# Designing a minibinder against an AsnC family transcriptional regulator

Target, an AsnC family transcriptional regulator from Actinomycetes: MPVDALDAKILRLLLDQPRTSVREYARVLGVARGTVQARIDRLERDGVITAYGPRLSAAALGHPLLAFVHIEVTQGHLEEVADALAEVPQIIEAFSTTGGGDLLTRVVARDAAHLEDVIQRLISLPGVVRTRTEMALRERVAHRMLPLVETVGGTDTSAGTSSGASAGSGAGKAR

Starting design, a 72-residue minibinder: RKLNKEAKKKLRKFLEASVEAKKFVDEEVEYYGITDEDELDNKVEKLIEKLNGGKITNSFELSAEDFEEEED

Co-folded model of the target and the binder:
Amino acid sequence: MPVDALDAKILRLLLDQPRTSVREYARVLGVARGTVQARIDRLERDGVITAYGPRLSAAALGHPLLAFVHIEVTQGHLEEVADALAEVPQIIEAFSTTGGGDLLTRVVARDAAHLEDVIQRLISLPGVVRTRTEMALRERVAHRMLPLVETVGGTDTSAGTSSGASAGSGAGKAR
Amino acid sequence: RKLNKEAKKKLRKFLEASVEAKKFVDEEVEYYGITDEDELDNKVEKLIEKLNGGKITNSFELSAEDFEEEED
């Protein structure tokens, strides 16, 4: 189950060079192709790899505005409101939060008028009592997974040694 | 149900001020290289205050009183 150093290196290659082949990954890592494929299959089976696909920019898709909309929902209406959120393309993520009856949404929009339309749609949903909108001003950390992968695969990569493989073999084992 | 005209106007004003603040932050960071968060925050607060008539707010709330009243 735990991600080891070789797993982490494979994940790095999948994240950094997604359009190359398992054969090329094996060549770069100095291991057999069957080994890389078996590791990828396990990472998928264990749910470490959940999907393949490009990362996209909402801004480049003409939706440069980002807002967080907190939605307070009347008890008993949470499921209905959550289902309605899934039908709104501008909501790119949504969570139920602690406290019951609350949803937190990540909303993208073309401009102020578009965002107003989305917010009005949300507050008009049956069961929605209140919304609170916060506009994102500056992205401090973009969505990314690679730094996290590096922490679970071992510490030698961050220590600046020239041999990442030795660090990964020592750090990644839970046994 | 529909938001009343006052609530729509206030919402639009908040959103437009926020867009202007975002454009300002983007310019200060990208064009002038300013990354001091306190400096940026102070400049943004002054801009929002000017656009919102002196009220500084990071969020906008809508609730039951913001809808059109139904007659009888």

The target site comprised a helix (A112 to S124), a strand (V129 to M135) and nearby loops, including the one bearing L137, R138 and R140. The starting binder laid its first helix across this surface and paired its own short strand with the target's, through backbone hydrogen bonds from binder F60 and L62 to target T133 and T131.

All structures and effects on binding described here were computed, not measured. Each trial began from the parent sequence, meaning the best design up to that point.

## Trial 1: E61I

The E61I variant was predicted to bind about as tightly as the parent sequence. On the binder's strand, isoleucine rested against target R130 and R132 just as glutamate had, suggesting that a negative charge added little beside these arginines. The change was not kept.

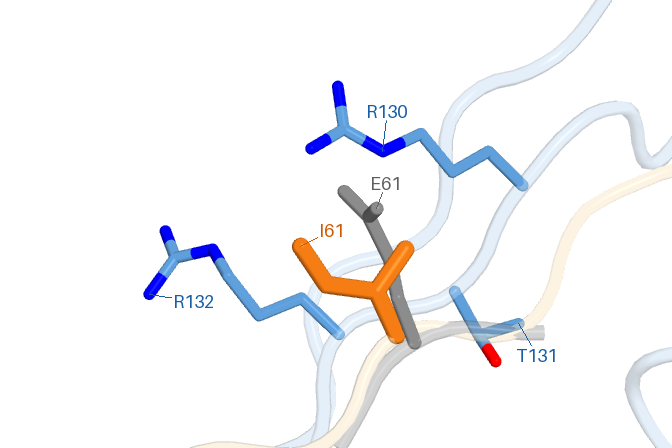
E61I, with the old side chain in gray, the new one in orange, and target R130, T131 and R132 in blue. These views use one predicted model apiece and draw its polar contacts as dashes; the discussion ignores those that don't recur across predictions.

## Trial 2: V25I

The V25I variant's computed affinity seemed about the same as the parent's. Valine, in the binder's first helix, touched target R138, and the larger isoleucine reached L137 as well. The added nonpolar contact brought no clear benefit, so the parent stayed.

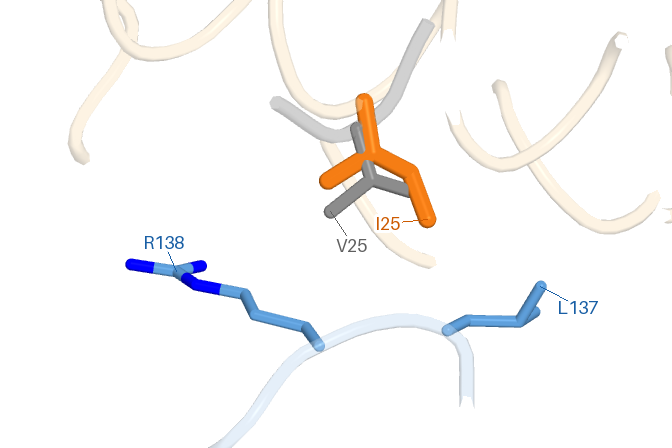
V25I beside target L137 and R138.

## Trial 3: E61Q

In the E61Q variant, predicted recognition of the target was essentially intact. Glutamine, similar in shape to glutamate but neutral, stayed against target R130 and let go of R132. The charge again appeared dispensable, and the change was set aside.

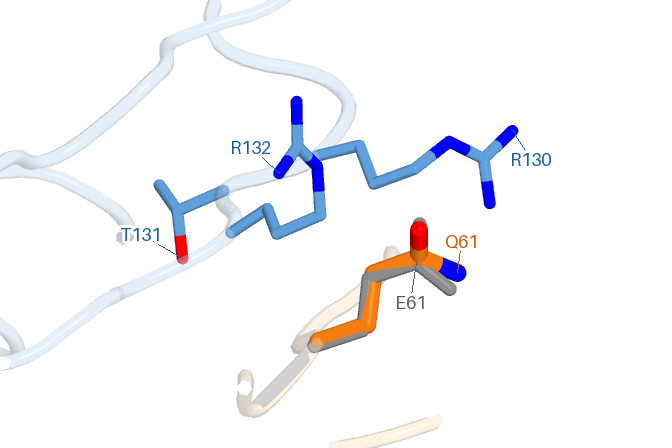
E61Q with target R130, T131 and R132.

## Trial 4: R12W and V25D

With R12W and V25D, the modelled association with the target was weaker than in the parent sequence. Binder R12 had touched target A113 and formed a salt bridge with E116, while binder V25 had leaned on target R138. The variant could not be placed reliably, so its contacts were unknown. Losing the salt bridge or putting a charge at a packing position could each have been responsible. Neither change was kept.

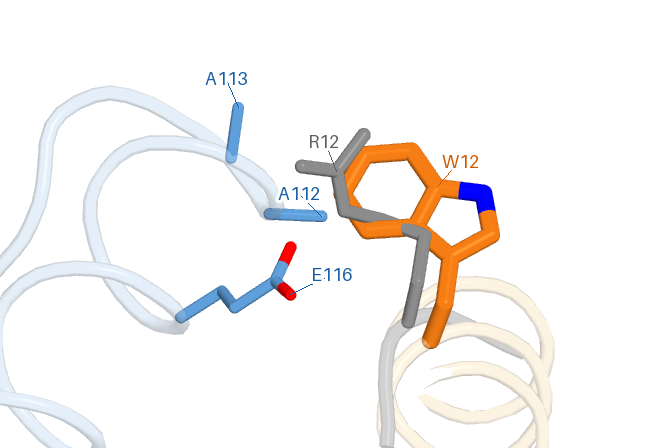
R12W near target A112, A113 and E116.

## Trial 5: S18M

The verdict on S18M was improved predicted binding. Serine in the binder's first helix already met target M135. Methionine kept that contact, and binder V19 and K22 now joined it against M135. A long, flexible, nonpolar side chain probably fitted this patch better than a small polar one. The variant became the parent sequence.

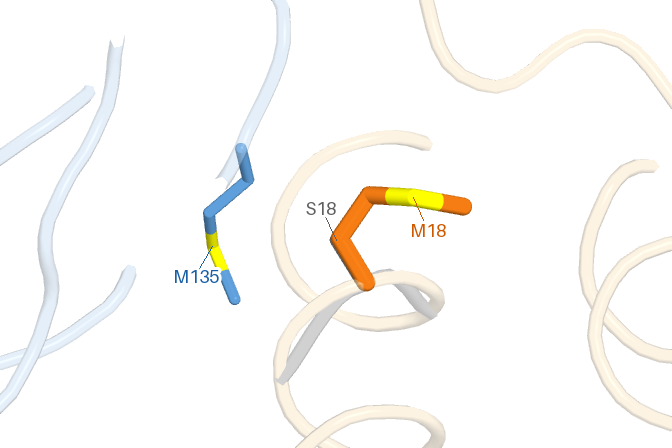
S18M next to target M135.

## Trial 6: E61W

For the E61W variant, computed binding was on par with that of the parent sequence. In this parent, binder E61 lay against only target R132. Tryptophan spanned R130 and R132, and binder S63 also came against R130. Aromatic rings can stack with arginine, but the broader contact gave no evident advantage, and E61 remained.

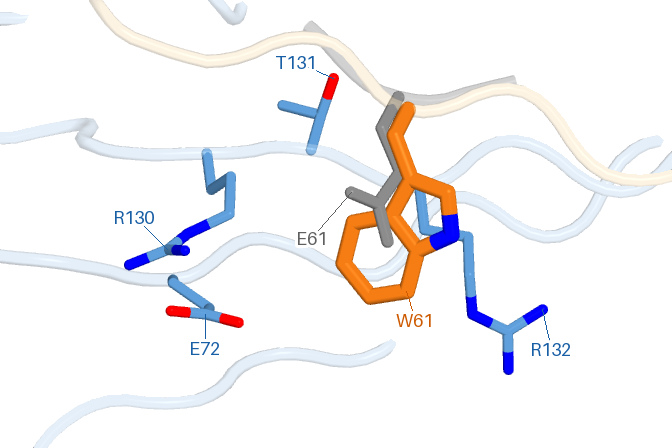
E61W among target E72, R130, T131 and R132.

## Trial 7: K8R

The K8R variant was predicted to form a tighter complex than the parent sequence. Lysine and arginine at this first-helix position both only grazed target E116 and Q120, so the contacts did not explain the gain. K8R was carried forward alongside S18M.

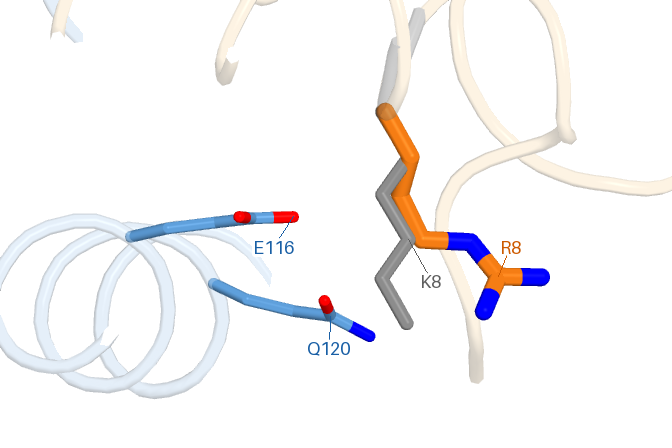
K8R near target E116 and Q120.

## Trial 8: F67Y

The F67Y variant's modelled affinity appeared lower than the parent's. Phenylalanine, in the loop after the binder's strand, sat against target I123. Tyrosine preserved this contact and added a hydrogen bond to the backbone of target V128. That bond may not have repaid the cost of taking a hydroxyl out of water. The change was dropped.

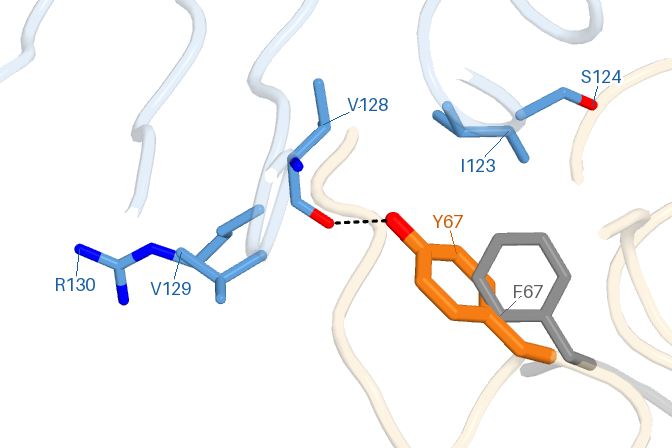
F67Y with target I123, S124, V128, V129 and R130.

## Trial 9: F14N

In the F14N variant, predicted recognition of the target was far poorer. Binder F14 had only brushed target T133, and asparagine made no lasting contact. Elsewhere along the first helix, however, binder R12, L15 and A21 lost hold of target A113, A112 and L137, respectively. The ring may have supported the helix's position, a job ill suited to small, polar asparagine. F14 was retained.

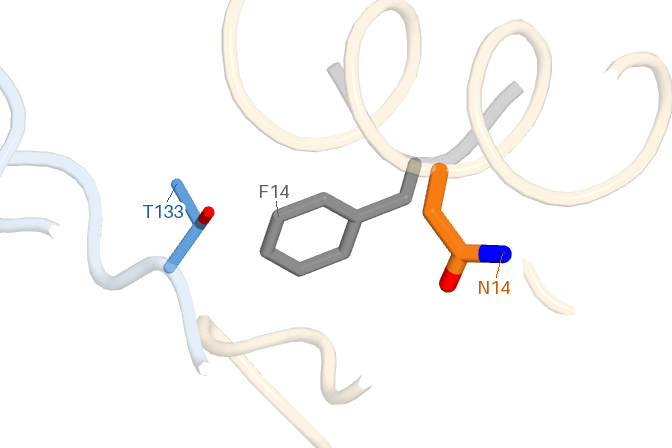
F14N near target T133.

## Trial 10: K22E

With K22E, the binder's hold on the target was computed to be weaker than in the parent sequence. This first-helix lysine had lain against target M135, whereas glutamate met L137. Binder A21 lost its own contact with L137, and binder R1 lost its hydrogen bond to the target V128 backbone. Lysine's long hydrocarbon stem plausibly suited M135 better. The parent stayed.

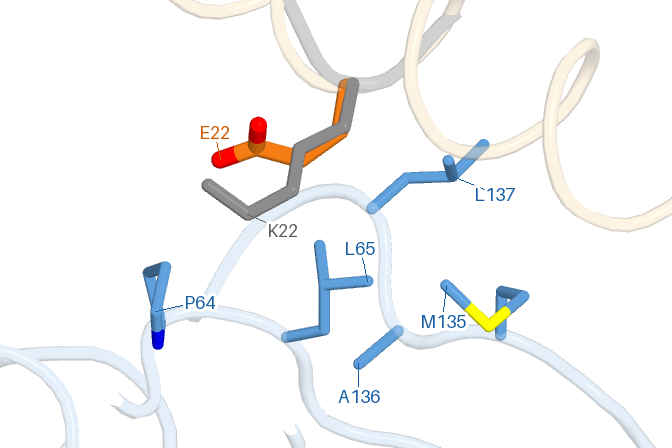
K22E with target P64, L65, M135, A136 and L137.

## Trial 11: V25I and F67L

The prediction for V25I with F67L was improved binding. Isoleucine again extended position 25's reach from target R138 to L137, and leucine took over phenylalanine's nonpolar contact with target I123. Binder R8 settled against target E116, while binder R1 gave up its hydrogen bond to target V128. V25I alone had been neutral, but in an earlier parent, so the gain could not be assigned to either change. Both entered the parent sequence.

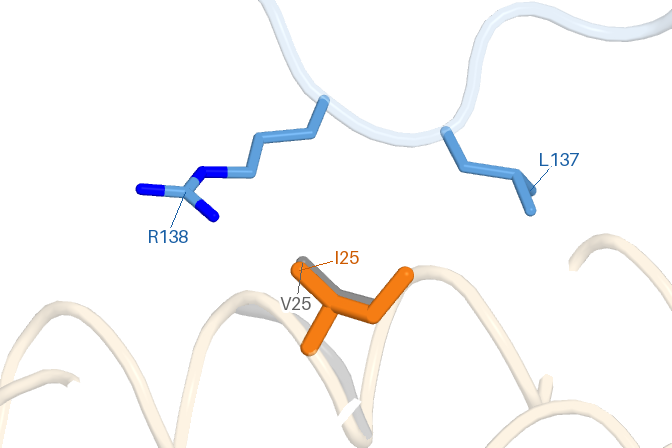
V25I alongside target L137 and R138.

## Trial 12: M18W and K22L

For the variant carrying M18W and K22L, expected binding was weaker than that of the parent sequence. Both original residues had touched target M135. Tryptophan covered M135 and L137, while leucine met only L137. Binder F14 gained contact with M135, but binder V19 lost it, and binder A21 parted from L137. The new shapes may have disturbed a well-fitted cluster, though their effects could not be separated. Neither was kept.

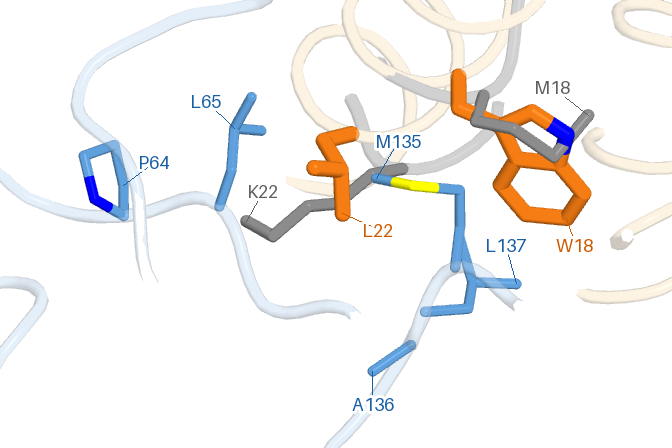
M18W and K22L with target P64, L65, M135, A136 and L137.

## Trial 13: L11R, L15K and E37T

The variant with L11R, L15K and E37T was predicted to bind far less tightly than the parent sequence. Both binder leucines had pressed on target E116 and I119, with L15 also reaching A112 and L115. Binder E37, in the second helix, had formed salt bridges with target R138 and R140. No dependable bound arrangement emerged for the variant. Charges in a largely nonpolar patch and the removal of the salt-bridging acid were both plausible causes. All three changes were discarded.

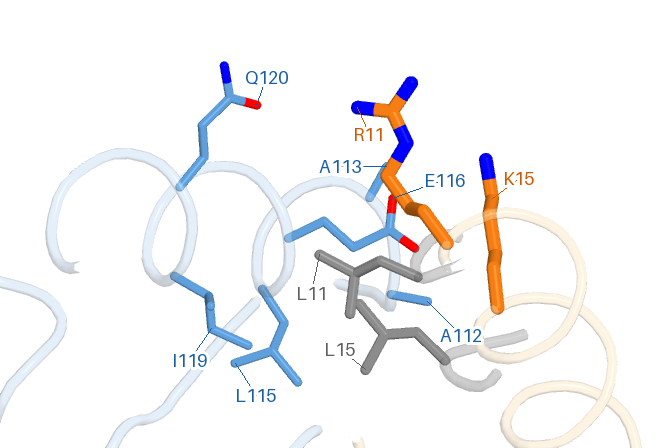
L11R and L15K with target A112, A113, L115, E116, I119 and Q120.

## Trial 14: L3I and R8M

With L3I and R8M, computed affinity seemed to match the parent's. In the binder's opening loop, isoleucine kept leucine's contacts with target Q120 and I123, and its backbone gained a hydrogen bond to Q120. Methionine lay against target E116 as arginine had. Binder L11 and L15 slipped from target E116 and A112, respectively, perhaps offsetting any gain. The parent was retained.

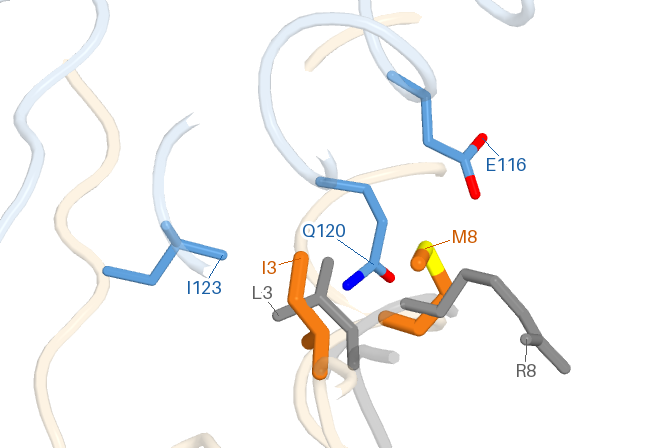
L3I and R8M near target E116, Q120 and I123.

## Trial 15: D26Y and F60R

In the variant with D26Y and F60R, modelled recognition of the target was much poorer. Binder D26 had skimmed target L137, and tyrosine found no stable partner. Arginine kept position 60's backbone hydrogen bond with target T133. Binder V19 and K22 came away from target M135 as binder L15 moved onto it. This hinted at a shifted first helix, but the contacts did not show which change caused so large a loss. Neither was adopted.

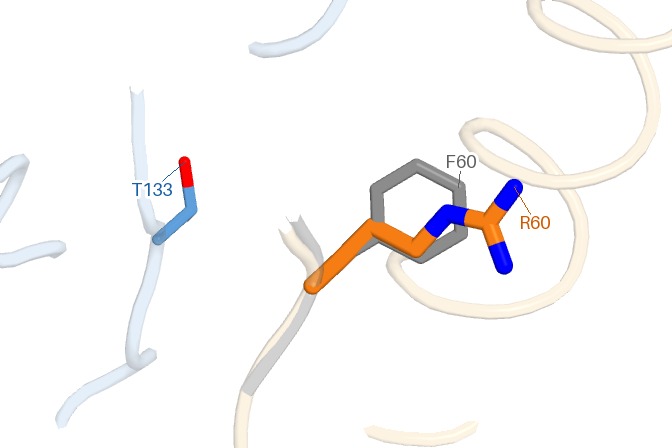
F60R beside target T133.

## Trial 16: K13R, N42R and S63T

With K13R, N42R and S63T, the predicted association was stronger than in the parent sequence. Positions 13 and 42, in the binder's first and second helices, had no persistent target contact before or after. On the strand, serine had lightly touched target I123, V129 and R130, whereas threonine sat against R130. Threonine's branched side chain favors strands and may have helped, but indirect effects of the arginines could not be excluded. All three were carried forward.

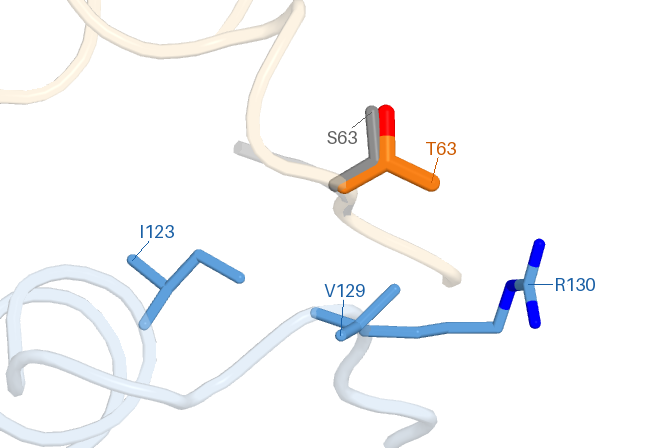
S63T with target I123, V129 and R130.

## Trial 17: A64P

The computed verdict on A64P was essentially unchanged binding. Just past the binder's strand, alanine had shared a backbone hydrogen bond with target V129. Proline, which lacks an amide hydrogen, simply rested against V129. Binder L3 and T63 also lost contact with target I123 and R130, respectively. Proline's rigidity may have compensated, but the contacts alone did not explain the tolerance. A64 stayed.

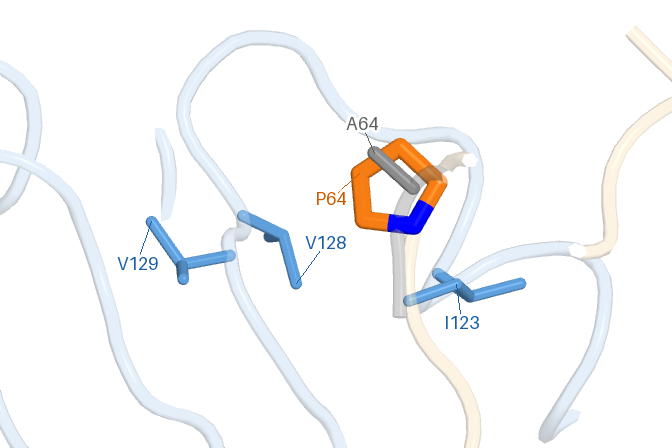
A64P near target I123, V128 and V129.

## Trial 18: E16L

For the E16L variant, predicted binding was level with that of the parent sequence. Glutamate in the first helix had scarcely reached target A112. Leucine made fuller contact there, but binder R12 drew away from target A113, in what looked like an even trade. The change was not kept.

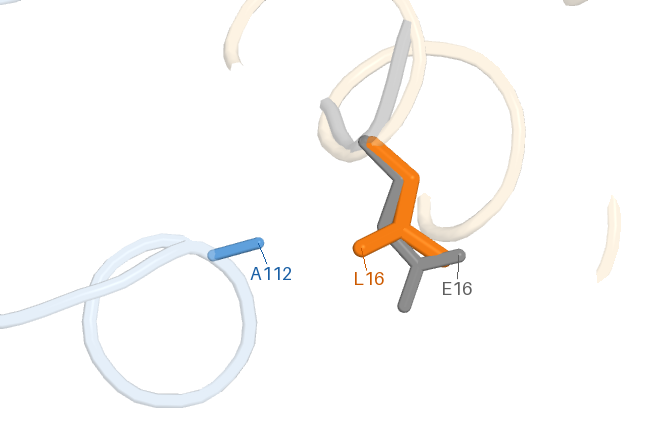
E16L next to target A112.

## The final design

The best design overall came from trial 16: RKLNKEARKKLRRFLEAMVEAKKFIDEEVEYYGITDEDELDRKVEKLIEKLNGGKITNSFELTAEDLEEEED

It carried K8R, K13R, S18M, V25I, N42R, S63T and F67L. Its predicted binding was far better than the starting design's, and its interface was modelled with confidence.

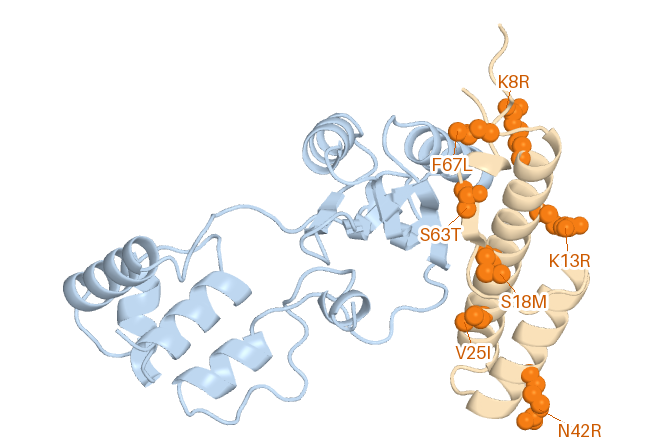
The final complex, with the target in pale blue, the binder in pale orange, and side chains that differ from the start as orange spheres.

## What this target wants from a binder

Against the target helix, the predictions favored nonpolar side chains: binder L11 and L15 around target I119, and binder L3 and L67 on target I123. Around target M135 and L137, they favored a flexible methionine at binder position 18, together with V19, A21, K22 and I25. The best design also kept salt bridges from binder R12 to target E116 and from binder E37 to target R138 and R140, although neither binder residue was changed alone.

Along the target strand, the favored design paired its backbone through binder F60, L62 and A64, with T63 against target R130. Binder position 61 accepted varied side chains, and position 64 tolerated proline. Arginine was preferred to lysine at binder position 8, for reasons the contacts left open.

The predictions argued against tyrosine at binder position 67, glutamate at 22 and especially asparagine in place of F14, even though that ring hardly met the target. They also disfavored the combinations that put charges at 11 and 15, paired W12 with D25, paired W18 with L22, or paired Y26 with R60. An added contact or hydrogen bond often brought no predicted gain, particularly when existing contacts along the binder's first helix were lost in exchange.